# Mutating a minibinder against a cupin domain

The target is a cupin type-2 domain-containing protein.

Target sequence: MSQFEKRFVHDEDLTWETVGEGLRRKIMSYDNNVMMVKVAFEKGAIGSLHSHYHTQISYVESGAFEITIEGKTEVLKQGDTYYIPPHIVHGAVALEAGVLVDVFAPFREDFV

Starting binder: SYEEIALAYLYQLRRAKEPEEKIRLIDQAIDAYRKSDAPNRDEQIFDQQEYRAKVLEEIRRAQ

This is the structural model for those sequences.
């Protein structure tokens, strides 16, 4: 089922896709300009260091994470947010099982 | 490791100003990822190829 331009998204209607060891992703909605996804981490799961041209804002929906941005690491917990400008190398390690909500501008074409 | 080499090029890309330098760094990062066993290598290659296309468009518009 396509999430392109979907106006109302009920979380329970969507299914997780495995995208790595201990990592699952769920595309909530997107258009050409913006995308929101959820990424579920098992405890200890690693979102590998990488960069992309997309602007990203991420929100900790649940759990606690070590977030590394351009070589600096901080612990963020439920309710916290972080900002990734284009091309900034970043990654995440789950200290507890948890969920990150990632918003990209523009959308991640590689996810669809 | 080739993953570490790829990351080093990505750190340089962040600071690059000139489009031609960006293309060189992008190509070097992609080459390093192709030689790596990084779990995210395919996703990274795709993203960097997309950015490469944007930089080429910028070059064409400046001519």
């Amino acid at each position: 089922m396509s999430q392109f331009e979907k106006r109302f998204v009920h979380d329970e209607d969507l299914t997780w896709e495995t995208v790595g060891e201990g990592l699952r992703r769920k595309i909530m909605s997107y258009d050409n300009n913006v995308m929101m996804v959820k990424v579920a981490f098992e405890k200890g799961a690693i979102g590998s260091l990488h960069s992309h041209y997309h602007t990203q804002i991420s929100y900790v929906e649940s759990g606690a994470f070590e977030i590394t941005i351009e070589g600096k690491t901080e612990v963020l917990k439920q309710g916290d947010t972080y900002y990734i400008p284009p091309h900034i190398v970043h990654g995440a390690v789950a200290l507890e099982a948890g969920v990150l909500v990632d918003v990209f501008a523009p959308f991640r074409e590689d996810f669809v | 490791s080739y993953e570490e080499i790829a990351l080093a090029y990505l750190y340089q890309l962040r600071r690059a100003k000139e489009p031609e330098e960006k293309i060189r760094l992008i190509d070097q990062a992609i080459d390093a990822y192709r030689k790596s066993d990084a779990p995210n290598r395919d996703e990274q290659i795709f993203d960097q190829q997309e950015y490469r296309a944007k930089v080429l468009e910028e070059i064409r518009r400046a001519q």

Every structure here is predicted, and every effect on binding is a computed judgment of the interface rather than a measurement.

## Helix 1 and the target loop around His87

The first mutant carries R14P in helix 1, where binder Arg14 forms a salt bridge with target Glu70 and rests against target Ile88. Computed binding goes up sharply, and this mutant becomes the incumbent, the design on which further mutations are made. Pro14 sits against target His87 and Ile88, while binder Arg15 takes over the bridge to Glu70. In helix 3, Gln48 gains a hydrogen bond to target Ser51, and Glu43 loses its salt bridge to target Arg25. A compact side chain may fit this loop better than a long, positive one.

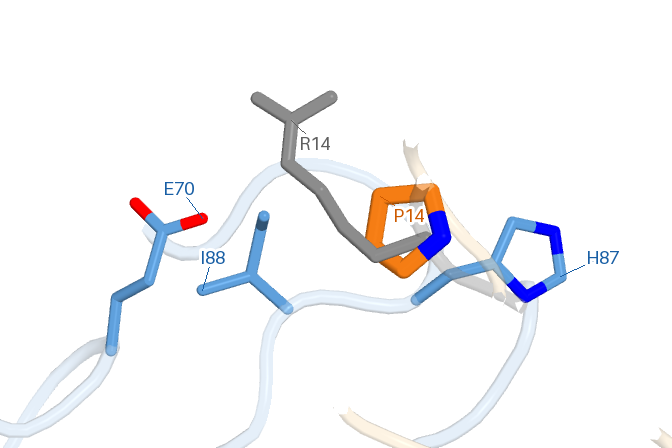
R14P beside target Glu70, His87 and Ile88, with the old side chain in gray, the new one in orange and target residues in blue. Only one of the repeated predictions is pictured each time, with dashes for its possible hydrogen bonds; the text follows the consensus of the predictions, so the two can differ.

L7F enlarges binder Leu7, which lies against target Leu49. The mutant ranks far lower than the incumbent and is dropped. It has no reliably predicted placement on the target, so there are no new contacts to explain the loss. The ring may be hard to accommodate in this version of the binder.

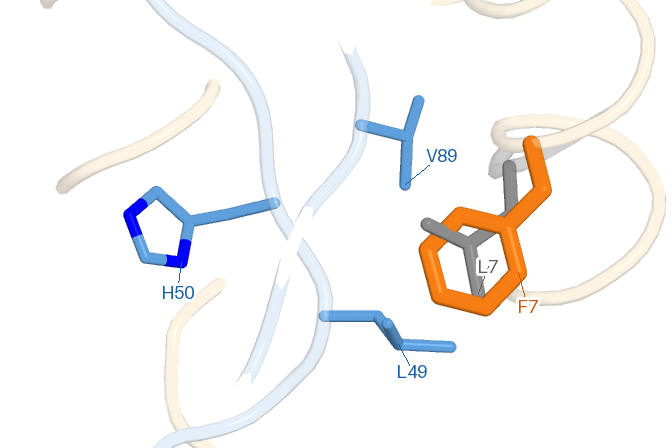
L7F with target Leu49, His50 and Val89.

Y11A removes the ring of binder Tyr11, which touches target Glu70 and Val89. Computed binding is essentially unchanged, and the incumbent keeps its tyrosine. Ala11 only grazes Val89, and binder Leu13 comes to rest on target His87. The salt bridge from binder Arg15 to Glu70 disappears, as does the hydrogen bond that binder Gln48 had gained to target Ser51. The ring seems dispensable here, perhaps because packing elsewhere compensates.

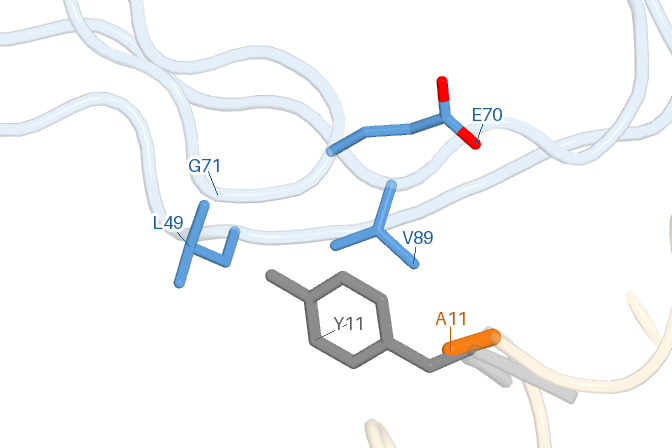
Y11A with target Leu49, Glu70, Gly71 and Val89.

Y11L replaces the same tyrosine, next to target Glu70 and Val89, with a branched aliphatic side chain. This is predicted to destabilize the complex severely, so Tyr11 stays. No dependable binding arrangement emerges. Since alanine is tolerated, the shape of leucine is a likelier problem than the missing ring.

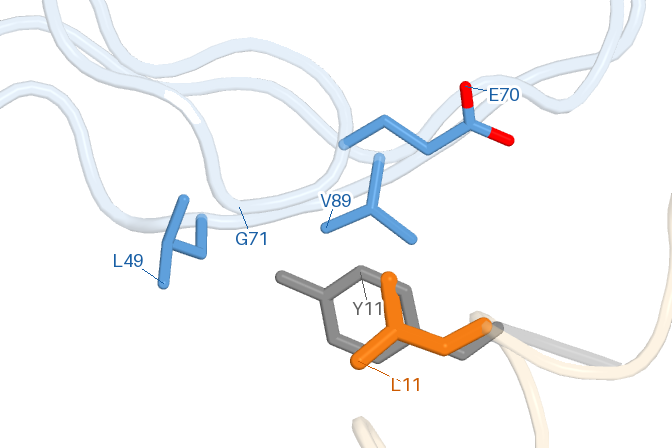
Y11L with target Leu49, Glu70, Gly71 and Val89.

The next mutant combines L7F, P14E and I26T. In the incumbent, Leu7 touches target Leu49, Pro14 touches target His87 and Ile88, and Ile26 in helix 2 has no consistent target contact. The mutant is predicted to bind much more tightly, and all three mutations are carried forward.

Phe7 now lies on target Val89 and Glu14 along target Pro85 and Ile88, while Thr26 still makes no lasting contact. Binder Leu10 and Leu13 reach target His87, and binder Tyr11 reaches Ile88. Binder Arg15 loses its bridge to target Glu70, and binder Glu43 gives up both a bridge to target Arg108 and a like-charge approach to target Asp110. Helix 1 appears to settle differently against the loop, which could explain why phenylalanine is now accommodated. No single mutation can take the credit.

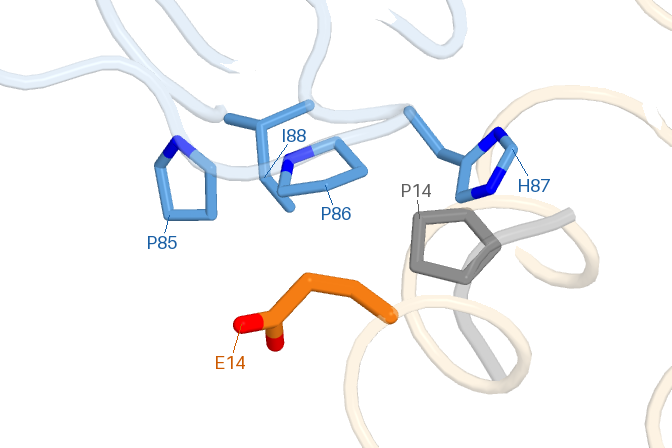
P14E with target Pro85, Pro86, His87 and Ile88.

## Helix 3 and the neighboring contacts

Q48H puts a ring in place of binder Gln48, which in the incumbent hydrogen-bonds to target His87. The mutation is computed to be strongly unfavorable and is discarded. The binder's position becomes uncertain. Histidine can also form hydrogen bonds, but it may lack the reach and flexibility that let glutamine make this one.

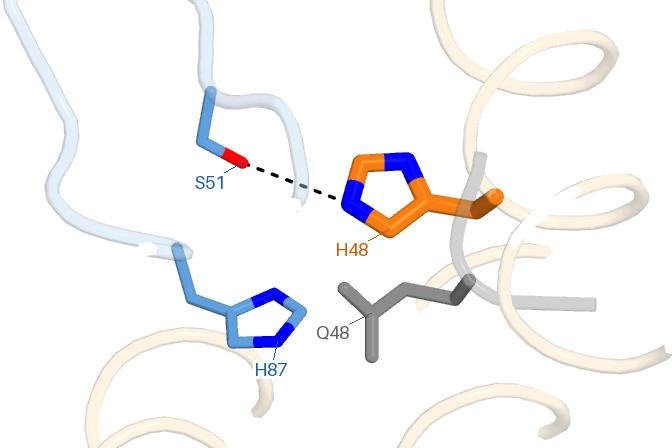
Q48H with target Ser51 and His87.

Q44E and K54L arrive together. Binder Gln44 leans on target His50 and hydrogen-bonds to both the backbone and side chain of target Ser51, while binder Lys54 lies against target Tyr53. Computed binding goes up, and the double mutant becomes the incumbent. Glu44 and Leu54 keep the same partners, so the contacts alone do not explain the gain. A carboxylate may accept the hydrogen bonds from Ser51 more strongly, and leucine may cover the tyrosine ring better, but their contributions are not separated.

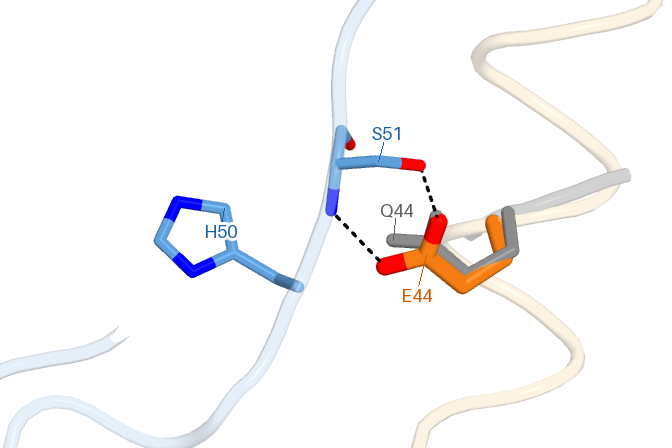
Q44E with target His50 and Ser51.

F7R and N40D introduce charges at binder Phe7, which covers target Val89, and binder Asn40, a loop residue that hydrogen-bonds to the backbone of target Leu49. This mutant ranks far lower and is set aside. Arg7 still reaches Val89, but Asp40 loses the hydrogen bond and merely brushes target Leu49 and His50. Binder Glu44 also slips off His50. A charged group is probably a poor neighbor for valine, and aspartate lacks the hydrogen-bond donor of asparagine, so either change could contribute.

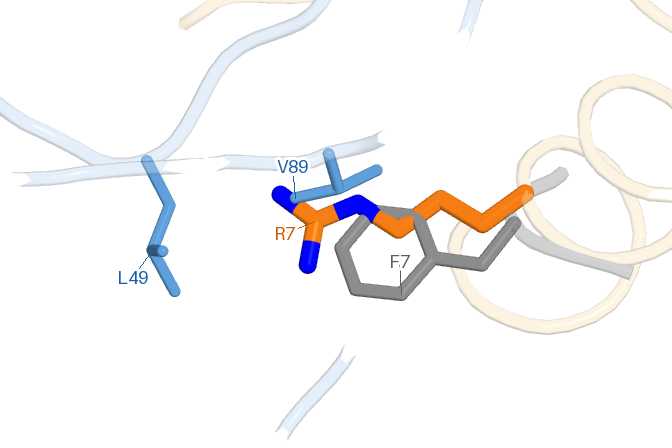
F7R with target Leu49 and Val89.

E44I and Q48R alter binder Glu44, which engages target His50 and Ser51, and binder Gln48, the partner of target His87. Computed binding falls steeply, leaving the incumbent in place. The prediction offers no trustworthy geometry. Isoleucine cannot make side-chain hydrogen bonds to Ser51, and arginine may be too long for the space beside His87, though the blame cannot be divided.

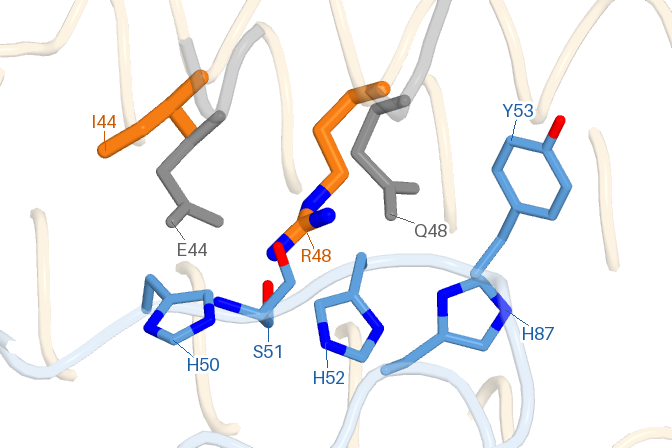
Q48R and E44I laid onto the earlier design's pose, with target His50, Ser51, His52, Tyr53 and His87.

Y51V shrinks binder Tyr51, whose ring contacts target Tyr53 and His87. The mutant is predicted to bind far more weakly and is not kept. Its placement is unresolved. Valine is probably too short to span these two target loops, and its beta-branching is also less suited to a helix.

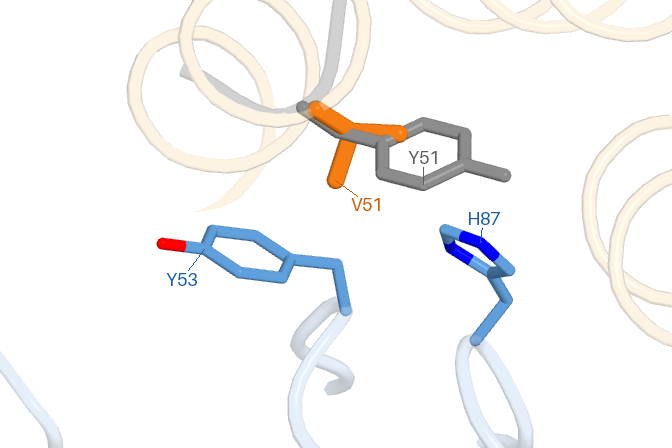
Y51V laid onto the earlier design's pose, with target Tyr53 and His87.

## Across helix 1, the Asn40 loop and helix 3

E14D, N40D and E44Q are all chemically modest swaps. Binder Glu14 rests on target Pro85 and Ile88, binder Asn40 bonds to the backbone of target Leu49, and binder Glu44 meets target His50 and Ser51. Together they are computed to be highly unfavorable, and the incumbent stands. Asp14 retains Ile88 but no longer reaches Pro85, Asp40 again loses the backbone bond, and Gln44 preserves the contacts of glutamate. The visible losses are at positions 14 and 40, although removing the charge at 44 may also matter.

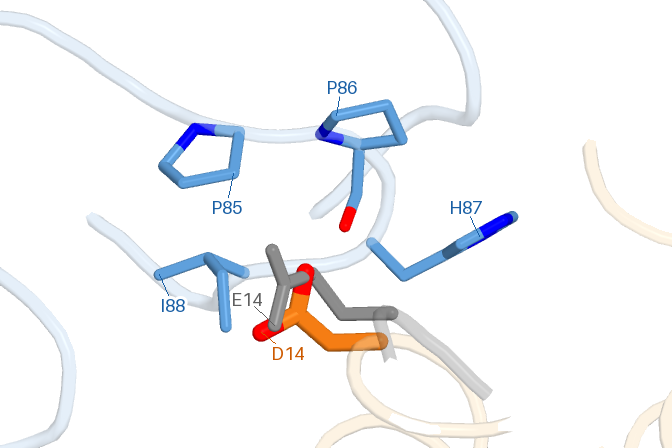
E14D with target Pro85, Pro86, His87 and Ile88.

L10F and Y11R change neighbors in helix 1, where Leu10 touches target His87 and Tyr11 spreads over target Glu70, Ile88 and Val89. The pair is predicted to destabilize the complex greatly and is rejected. Phe10 broadens its contact to target Ser51, His87 and Val89, whereas Arg11 only lies against Glu70, without a salt bridge. Lost hydrophobic cover at position 11 or crowding at position 10 could be responsible.

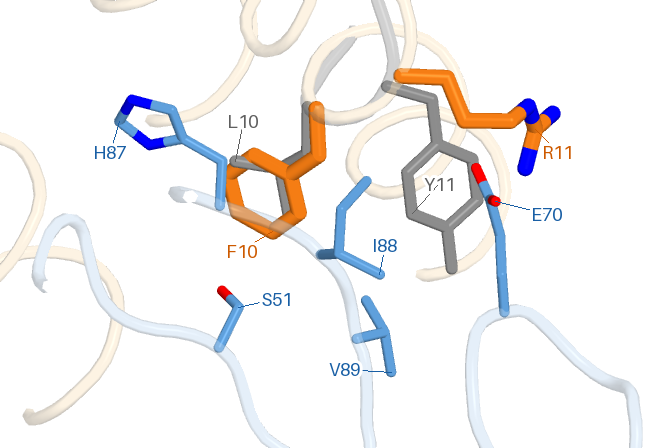
L10F and Y11R with target Ser51, Glu70, His87, Ile88 and Val89.

F7I, N40L and Q48Y replace the binder's ring on target Val89 and its amides bonded to the target's Leu49 backbone and His87. The mutant ranks far below the incumbent, which is retained. No clear bound arrangement is predicted. Leucine cannot reproduce the hydrogen bond of Asn40, and tyrosine may share the difficulty of histidine at position 48, but none of the three is isolated.

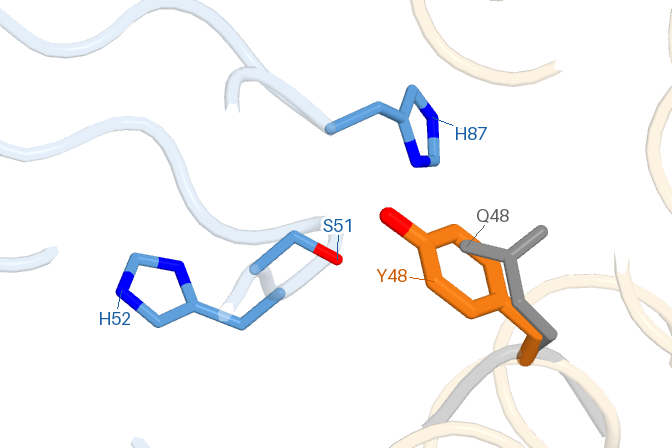
Q48Y laid onto the earlier design's pose, with target Ser51, His52 and His87.

N40D now appears alone, changing only the binder amide that bonds to the backbone of target Leu49. Computed binding goes down, and Asn40 stays. Asp40 makes only glancing contact with target Leu49 and His50, and binder Glu44 again loses its contact with His50. Asparagine probably donates a hydrogen bond to a backbone carbonyl, which charged aspartate cannot do. The drop is smaller than in the earlier mutants containing N40D, suggesting that F7R, and the pair E14D and E44Q, bring penalties of their own.

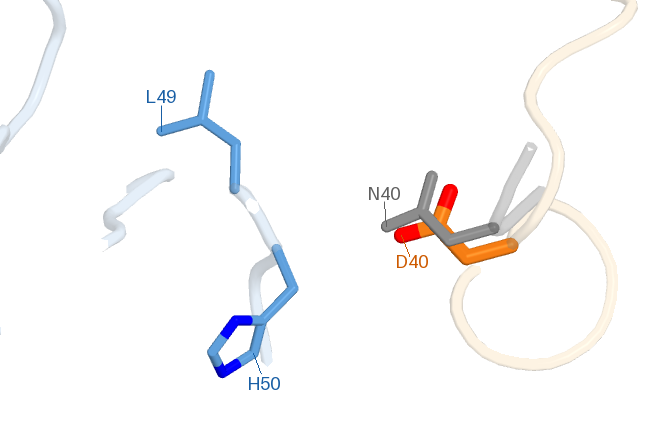
N40D with target Leu49 and His50.

E44K and D47N remove two acidic groups from helix 3. Glu44 holds target His50 and Ser51, while Asp47 sits against target His52 and hydrogen-bonds to the backbone of target Tyr53. Much weaker binding is predicted, and neither mutation is adopted. The binder cannot be placed with confidence. Lysine cannot accept hydrogen bonds as glutamate and glutamine can, and asparagine may be a weaker acceptor than aspartate for the Tyr53 backbone.

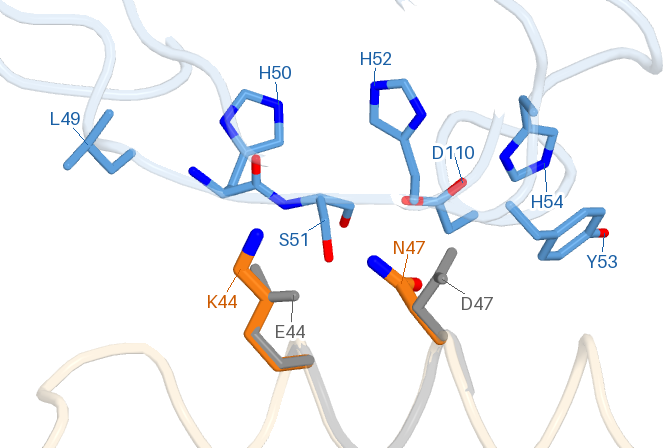
D47N and E44K laid onto the earlier design's pose, with target residues including His50, Ser51, His52 and Tyr53.

F7S, N40L and D47Y change binder Phe7 on target Val89, binder Asn40 at the backbone of target Leu49, and binder Asp47 beside target His52 and Tyr53. The combination is computed to be very unfavorable, so the incumbent is unchanged. Without a credible bound structure, the cause remains open. Serine offers little hydrophobic surface, leucine has no polar group, and tyrosine may be too bulky to approach the target backbone.

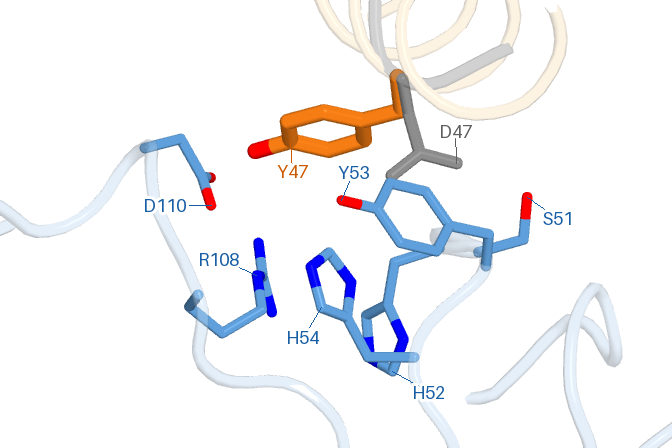
D47Y laid onto the earlier design's pose, with target residues including His52, Tyr53, Arg108 and Asp110.

## The whole interface

The best design overall is the mutant that adds Q44E and K54L. It ranks far higher than the starting binder and has a confidently predicted interface. Relative to the start, it carries L7F, R14E (by way of proline), I26T, Q44E and K54L.

Final binder: SYEEIAFAYLYQLERAKEPEEKIRLTDQAIDAYRKSDAPNRDEEIFDQQEYRALVLEEIRRAQ

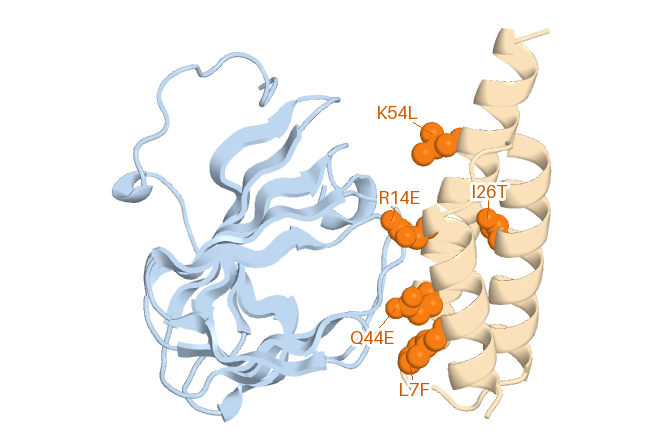
The final complex, with the target in pale blue, the binder in pale orange and side chains that differ from the start as orange spheres.

Along the target loop from Leu49 to Tyr53, the predictions favor polar binder side chains matched to the backbone: asparagine at 40 for Leu49, glutamate at 44 for Ser51 (glutamine makes the same contacts), and aspartate at 47 for Tyr53. Further along helix 3, they favor glutamine at 48 for target His87, tyrosine at 51 spanning target Tyr53 and His87, and leucine at 54, whose gain is seen only together with Glu44. Binder Glu50 remains near the like charge of target Glu109, at an untested cost.

Against the target loop from Pro85 to Val89, the predictions favor a largely hydrophobic face of helix 1, made of Phe7, Leu10, Tyr11 and Leu13, with Glu14 at its edge. Context matters here, since Phe7 is unfavorable alone on the Pro14 design but is accommodated alongside Glu14 and Thr26.

The single mutations argue against leucine at binder position 11, aspartate at 40, histidine at 48 and valine at 51. Less directly, the combined mutants caution against arginine at 7 or 11 and against hydrophobic or positive replacements for the side chains that hydrogen-bond to the target backbone.